User: The target is an N-acetyltransferase domain-containing protein from Mucoromycotina.

Target sequence: MPVKIIQLPSNSDTPIEDHVFKGIANLLPQLSQSAPPLTKDRLQSVLASPLTVVLVAIDDHAEIVGMLTLACFDAVTGRRAHIEDVVVDDKCRGQGAGKLLLLEAIQIAQHKLHAATIDLTSRPEREAANRLYQKVGFVQRQTNVYRYAE

Starting nanobody, numbered sequentially like the target: QVQLVESGGGLVQAGGSLRLSCAASGSISSFNNMGWYRQAPGKERELVAAILANNIELYADSVKGRFTISRDNAKNTVYLQMNSLKPEDTAVYYCNFSRLLLPGSPTDKNNYWGKGTPVTVSS

In silico complex, binder last:
Amino acid sequence: MPVKIIQLPSNSDTPIEDHVFKGIANLLPQLSQSAPPLTKDRLQSVLASPLTVVLVAIDDHAEIVGMLTLACFDAVTGRRAHIEDVVVDDKCRGQGAGKLLLLEAIQIAQHKLHAATIDLTSRPEREAANRLYQKVGFVQRQTNVYRYAE
Amino acid sequence: QVQLVESGGGLVQAGGSLRLSCAASGSISSFNNMGWYRQAPGKERELVAAILANNIELYADSVKGRFTISRDNAKNTVYLQMNSLKPEDTAVYYCNFSRLLLPGSPTDKNNYWGKGTPVTVSS
């Protein structure tokens, strides 16, 4: 289908353009109702972060219809990659955008960033997303995730 | 300063073909996409086709399968091959070189525009 995957540039030579920012900002309520509103400064900081990649899916009209964040960090045990912020616009459901985003992120993590592991987390009730993650090659792990509470 | 020179427009019968060319002069190293827009009388300027820095090609639904965008980096030139032309393709066609990552608002200051080349497709 017509969806294409594009990596947003990480250098400072390309300012964040309004339609890219707005396209991402319009997706975020579908991902999380409680997240603070995106600002251009926050998006710029993410794109400037070392080992961080933002992918967008675009349709034939150059509208952003999906995204994800790939974030890597180096630990003494190896480089680890995490996939975050996976969202596809409800209007583009069934066009395979989520699969294409994940496959591209995996390729970048393995072949450009050389991550030793690639992980994501997902709430158990997100059944369609969880089926997609398994279809592209993720396996469920049995481990605890702890969040620091102030 | 960047100057864009369009050529190849004109009058053609329905079903015919035209090839538009747009050559850029000046410094072009910072452009992320190149493309063609068109504007019919009384309508807004619309994207026809674009080629992005990673060579992804985008086409408006109305031209898919009929038009082909290409570029020659050595000549700083973008082309639009227009086949199977229809009367609804009648418009002024504008070349665009853009510093923007994606085709976006035509009024953004990061867009550089040619003066336009008229295309008329008669029935």

Advisor: All structures and binding outcomes here are computed, not measured.

User: The binder's CDR3 Leu101 touches target Ile6 and Pro9, and its backbone hydrogen-bonds to Glu17. How does L101I affect recognition?

Advisor: Predicted recognition suffers, and the model finds no reliable placement. Branching nearer the backbone may fit poorly in this setting.

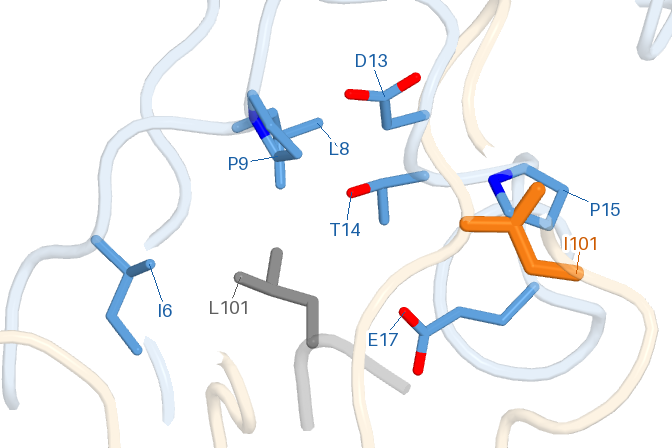
L101I overlaid on the parent's pose near Ile6, Pro9 and Glu17, with the old side chain gray, the new orange and target residues blue. The close-ups each come from a single predicted structure, whose polar contacts are dashed; the discussion ignores those that don't recur across predictions.

User: Say we make N33T+L58I+P103G+N111S. Leu58 touches target Ile58 and Ala62, Pro103 touches Ala62, and neither asparagine has steady contacts. Gain, loss or no change?

Advisor: A predicted loss, with docking uncertain. Glycine may loosen CDR3, but no single mutation can be blamed.

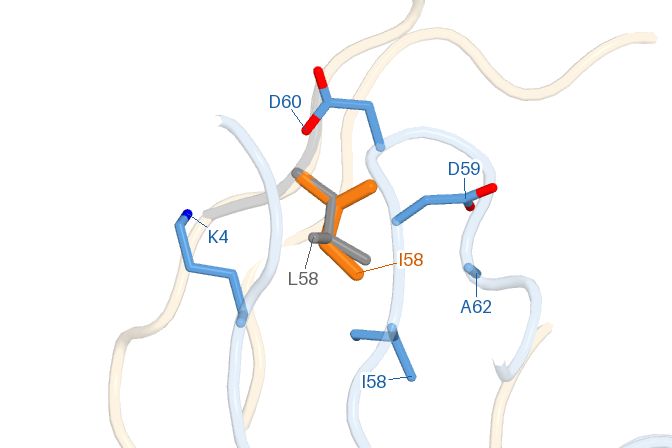
L58I overlaid on the parent's pose near target Ile58 and Ala62.

User: CDR2's Ala53 has no steady contact. Is A53L likely to gain or lose affinity?

Advisor: It is predicted to gain, and becomes the parent. Leu53 only grazes target Gln7, while binder Asn32 gains a hydrogen bond to Thr14. The benefit may be partly indirect.

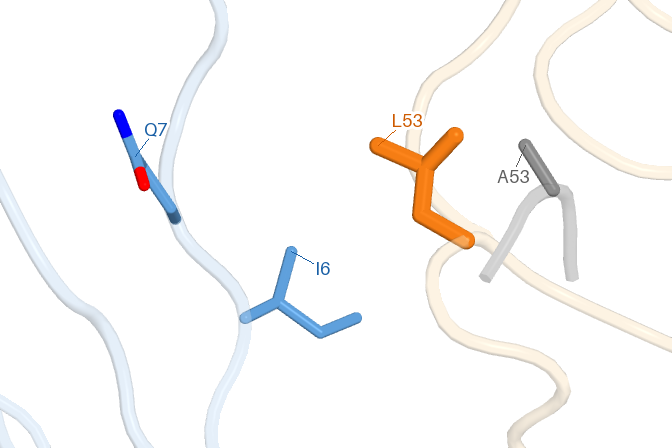
A53L beside target Ile6 and Gln7.

User: What about L52Y+I56N+L101T+G104V? Leu52 grazes target Ile6 and Ile58, Ile56 meets Lys4 and Ile6, and Gly104 brushes His19. Leu101 touches Pro9, Thr14 and Val20 and bonds to Glu17.

Advisor: Modelled recognition suffers badly, with no dependable pose. Adding polar groups at hydrophobic contacts is a plausible cause, though the mutations aren't separated.

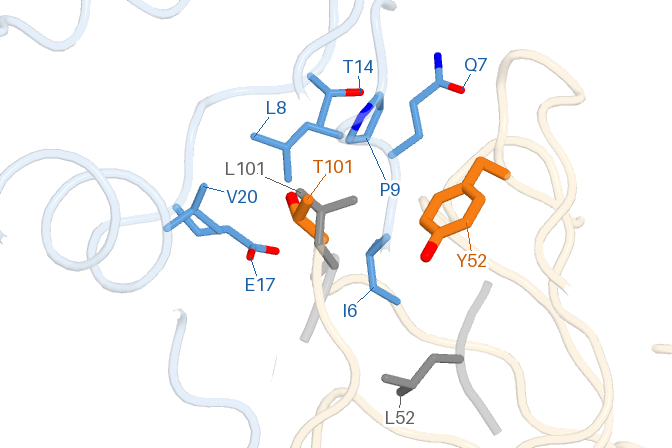
L101T and L52Y near target Ile6, Pro9 and Val20.

User: Say we make L101Y alone, replacing that leucine against target Pro9, Thr14 and Val20. Gain or loss?

Advisor: A large predicted loss, and the placement becomes unreliable. The ring is probably too bulky for this site.

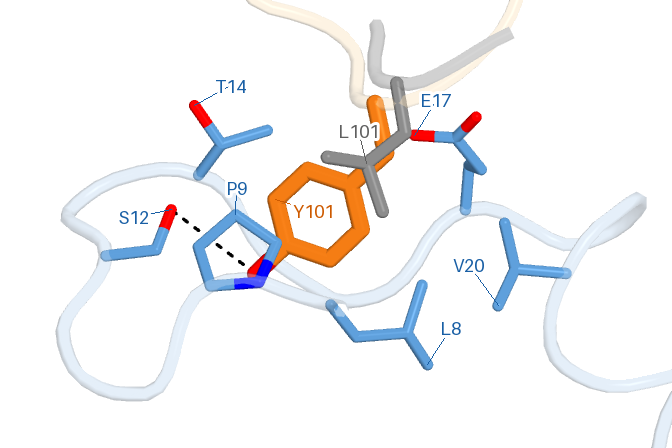
L101Y near target Pro9, Thr14 and Val20.

User: CDR3's Leu100 rests against target Glu17. Assess L100Y for affinity.

Advisor: Predicted affinity holds, so the parent stays. Tyr100 keeps Glu17 and reaches Pro15, as do binder Arg99 and Asn110. Extra contact along this target loop apparently adds little.

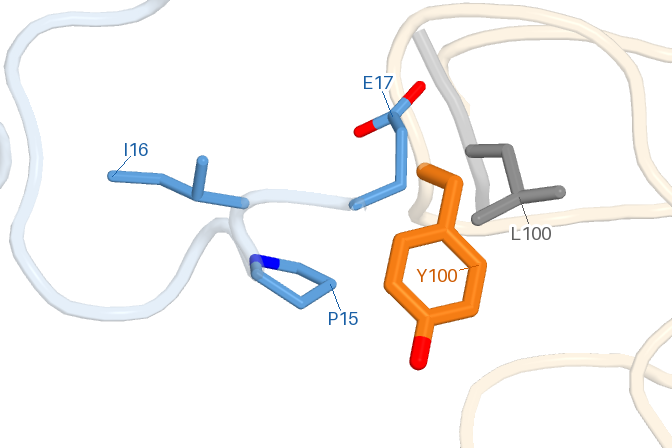
L100Y beside target Pro15 and Glu17.

User: CDR3's Gly104 only brushes target His19. What does G104Y do to recognition?

Advisor: Predicted recognition improves greatly, making this the parent. Tyr104 lies against target His19, His61 and Ala62 and hydrogen-bonds to His61's backbone. Binder Leu53 gains Ile6 and Pro9, and Asn54 bonds to Ile5's backbone, though Leu102 loses Ile58. The ring may fill unused space and settle the wider interface.

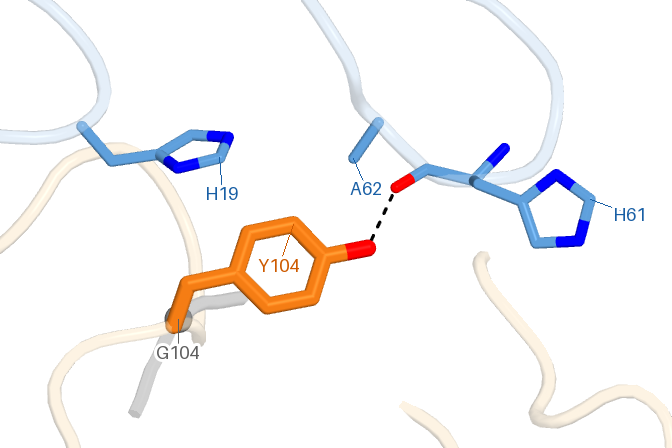
G104Y beside target His19, His61 and Ala62.

User: Say we make I56A in CDR2, where Ile56 covers target Lys4 and Ile6. Gain or loss?

Advisor: A predicted loss. Ala56 keeps only Lys4, and binder Leu58 loses His61. A methyl group seems too short to cover Ile6 on the target's strand.

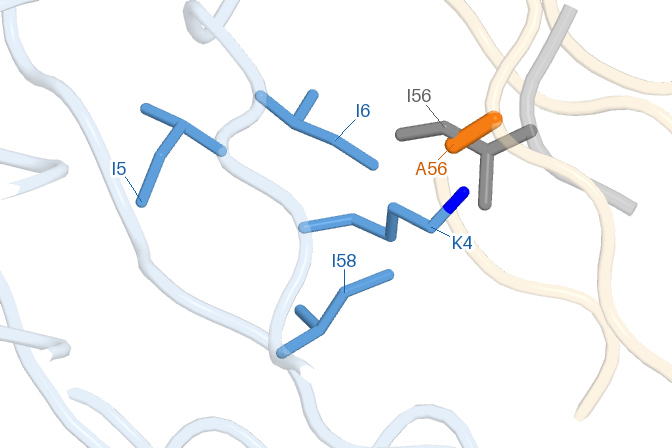
I56A beside target Lys4 and Ile6.

User: CDR3's Arg99 touches target Pro15 and hydrogen-bonds to Asp13's backbone. Assess R99Q.

Advisor: It is predicted to lose much affinity. Gln99 has no steady contact and the pose shifts. Binder Leu58 and Leu102 gain target Ile58, but Leu53 and Asn54 lose their contacts, and Asp61 nears the like-charged target Asp60. Arginine's length or charge may help orient the binder.

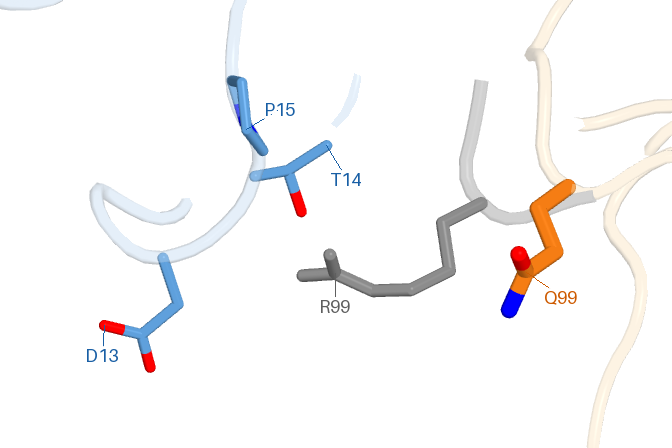
R99Q near target Asp13, Thr14 and Pro15.

User: CDR2's Leu52 sits against target Ile6. How does L52F affect recognition?

Advisor: Computed recognition suffers severely, with no trustworthy pose. Phenylalanine is also hydrophobic, so size or shape is the likely problem.

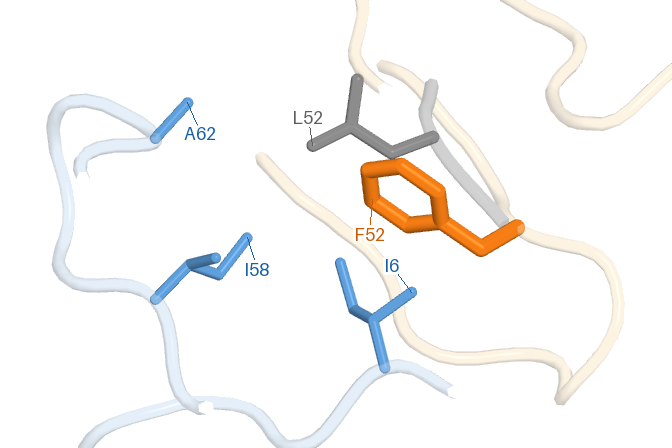
L52F near target Ile6, Ile58 and Ala62.

User: Say we make L53D, where Leu53 touches target Ile6 and Pro9. Gain or loss?

Advisor: A large predicted loss, without a settled placement. Burying a charge against those nonpolar residues probably means shedding water with nothing in return.

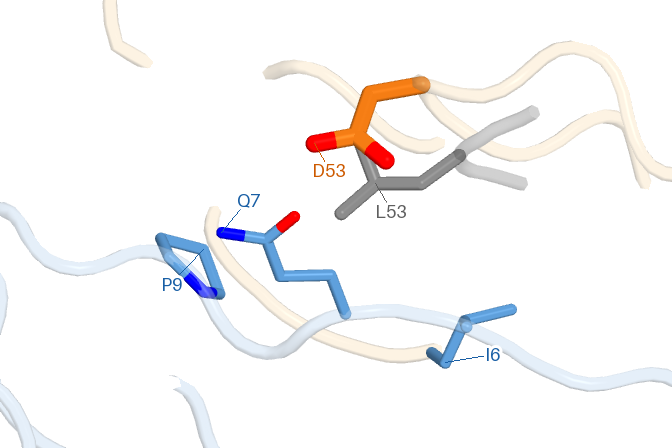
L53D near target Ile6, Gln7 and Pro9.

User: Assess N54Q+I56V+L100N+L101I. Asn54 bonds to target Ile5's backbone, Ile56 covers Lys4 and Ile6, and Leu100 meets Pro15 and Glu17. Leu101 touches Pro9 and Val20 and bonds to Glu17.

Advisor: It is predicted to gain affinity and becomes the parent. Gln54 rests on target Gln7 and bonds to its backbone, Val56 keeps both contacts, and Asn100 keeps only Glu17. Ile101 retains leucine's partners and adds Leu8. Elsewhere, binder Leu58 trades His61 for Ile58 and Leu102 gains His19, while Arg99 and Asp61 lose hydrogen bonds and Asp61 nears target Asp60.

No one mutation earns the credit. L101I alone fared worse in the starting design, so its fit seems to depend on its surroundings.

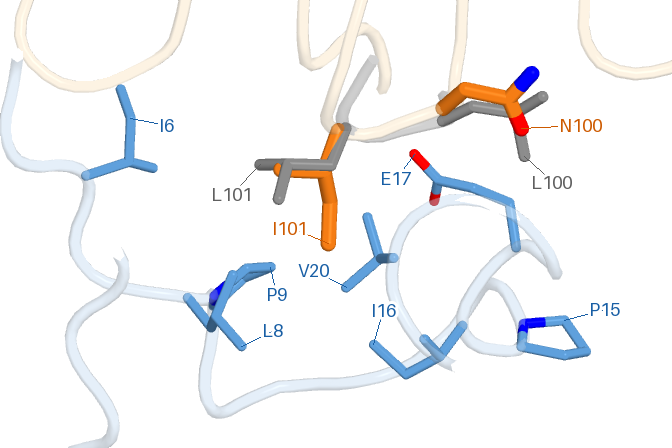
L101I and L100N near target Leu8, Pro9, Glu17 and Val20.

User: Val56 covers target Lys4 and Ile6. What does V56Y do to recognition?

Advisor: Predicted recognition suffers sharply. Tyr56 keeps Ile6 and bonds to Gln7's backbone but leaves Lys4. Binder Leu52 loses Ile6, Gln54 no longer rests on Gln7, and Leu58 trades Ile58 for Asp60. The ring seems to displace its neighbours, outweighing the new bond.

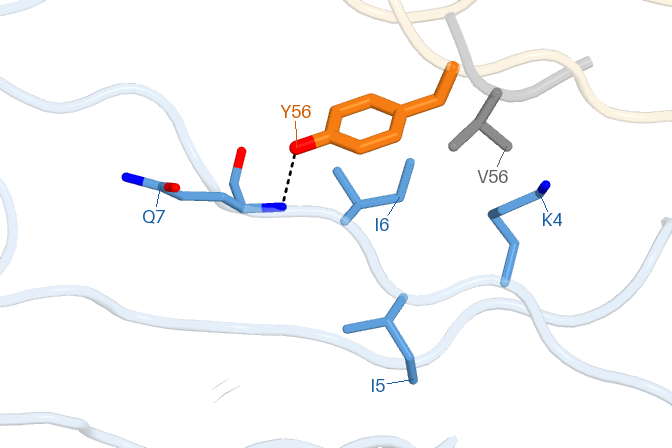
V56Y beside target Lys4, Ile6 and Gln7.

User: CDR3's Leu102 nestles among target His19, Val20, Ile58, Ala62 and Ile64, its backbone bonded to Glu17. Say we make L102V. Gain or loss?

Advisor: A large predicted loss, with docking uncertain. Valine probably cannot fill this mostly hydrophobic pocket beside the target's helix.

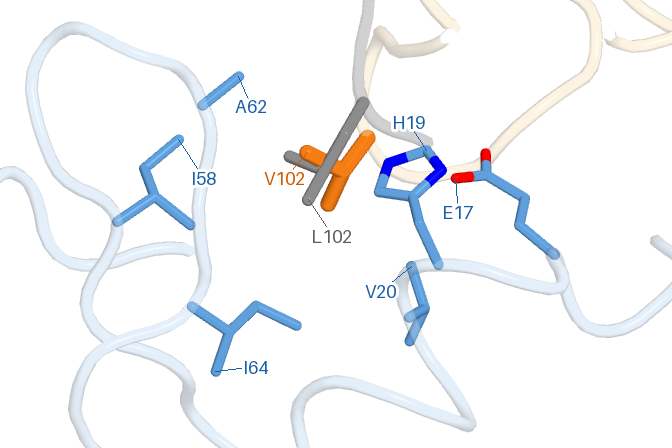
L102V near target His19, Val20, Ile58 and Ile64.

User: Assess L53S, replacing the leucine against target Ile6 and Pro9.

Advisor: It is predicted to lose affinity. Ser53 merely skims Ile6 and Gln7. As with alanine and aspartate, the missing hydrophobic bulk probably matters.

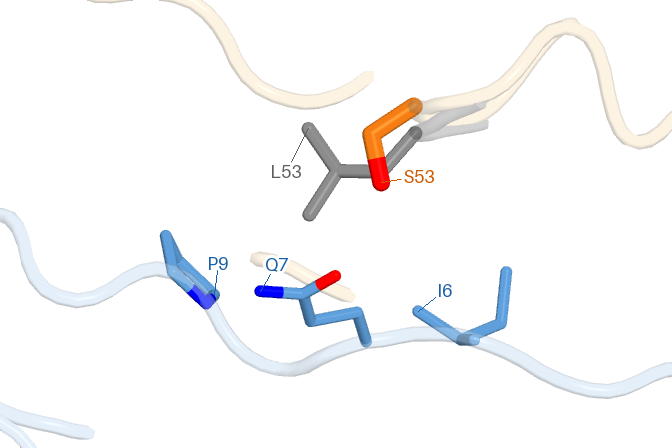
L53S near target Ile6, Gln7 and Pro9.

User: How does E57M+I101V+L102F+N110D affect recognition? Glu57's backbone bonds to target Lys4, and Asn110 grazes Thr14. Ile101 touches Leu8, Pro9 and Val20, Leu102 fills its pocket, and both bond to Glu17.

Advisor: Predicted recognition suffers heavily, and no convincing pose emerges. Reshaping both central CDR3 side chains may be responsible, but none of these mutations is isolated.

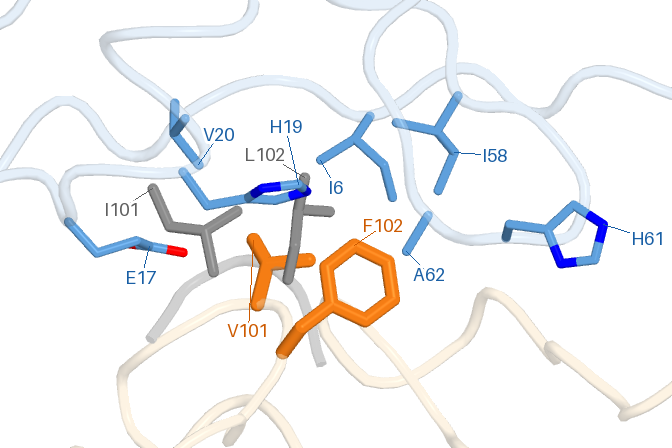
L102F and I101V overlaid on the parent's pose near target Glu17, His19 and Val20.

User: Say we make T107D at a CDR3 position without steady target contact. Gain or loss?

Advisor: No real change is predicted, and the parent stays. Asp107 also lacks steady contact, so its charge probably remains in solvent.

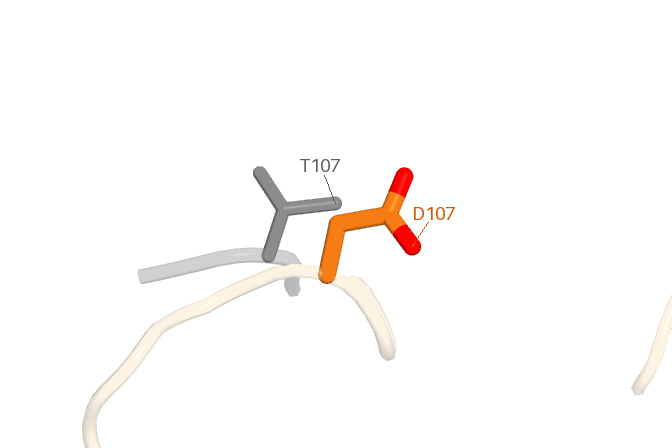
T107D, with no target residue close enough to draw.

User: Assess L52M+L53G+V56A+R99K. Leu52, Leu53 and Val56 all touch target Ile6, with Leu53 also on Pro9 and Val56 on Lys4. Arg99 grazes Thr14.

Advisor: It is predicted to lose affinity. Met52 and Lys99 keep their predecessors' contacts, but Gly53 only skims Ile6 and Ala56 retains just Lys4. Binder Gln54 loses Gln7, and Leu58 trades Ile58 for Asp60. Thinner coverage of Ile6 would fit the earlier losses at 53 and 56, though the causes remain entangled.

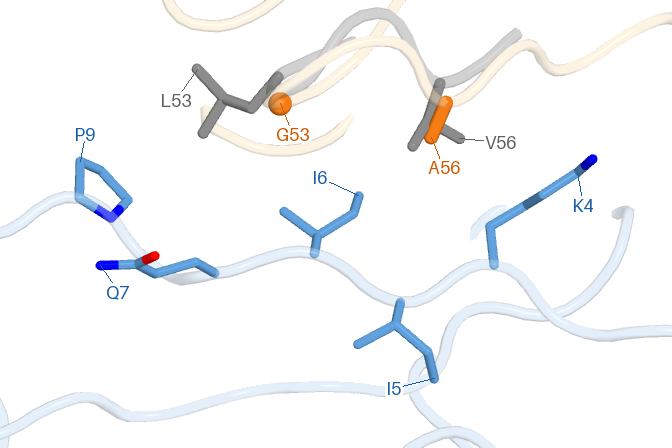
V56A and L53G near target Lys4, Ile6 and Pro9.

User: Which design is best overall?

Advisor: The one carrying A53L+N54Q+I56V+L100N+L101I+G104Y, which is predicted to bind far better than the start, with a confidently modelled interface.

Its sequence: QVQLVESGGGLVQAGGSLRLSCAASGSISSFNNMGWYRQAPGKERELVAAILLQNVELYADSVKGRFTISRDNAKNTVYLQMNSLKPEDTAVYYCNFSRNILPYSPTDKNNYWGKGTPVTVSS

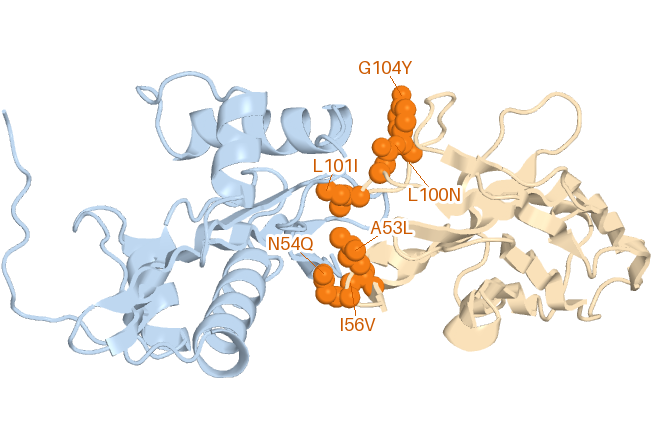
The final complex, with the target pale blue, the binder pale orange and side chains changed from the start as orange spheres.

User: What does this target want from a binder?

Advisor: The predictions favor medium-sized aliphatic side chains in two patches. In CDR2, Leu52, Leu53 and Val56 cover target Ile6, and Leu58 meets Ile58 and Ala62. In CDR3, Ile101 lies against target Leu8, Pro9 and Val20, Leu102 fills the pocket between His19, Val20, Ile58, Ala62 and Ile64, and Pro103 touches Ala62.

Hydrogen bonds join binder Gln54 to Gln7's backbone, Glu57's backbone to Lys4, and the backbones of 101 and 102 to Glu17. Framework Lys64 forms a salt bridge with target Asp60. Tyrosine at 104 and arginine at 99 are also favored, although neither is among the final model's steady contacts, so their roles remain uncertain. Positions 100 and 107 look more tolerant.

The predictions argue against aromatic rings at 52, 56 and 101, small or charged residues at 53, alanine at 56, glutamine at 99 and a shorter side chain at 102.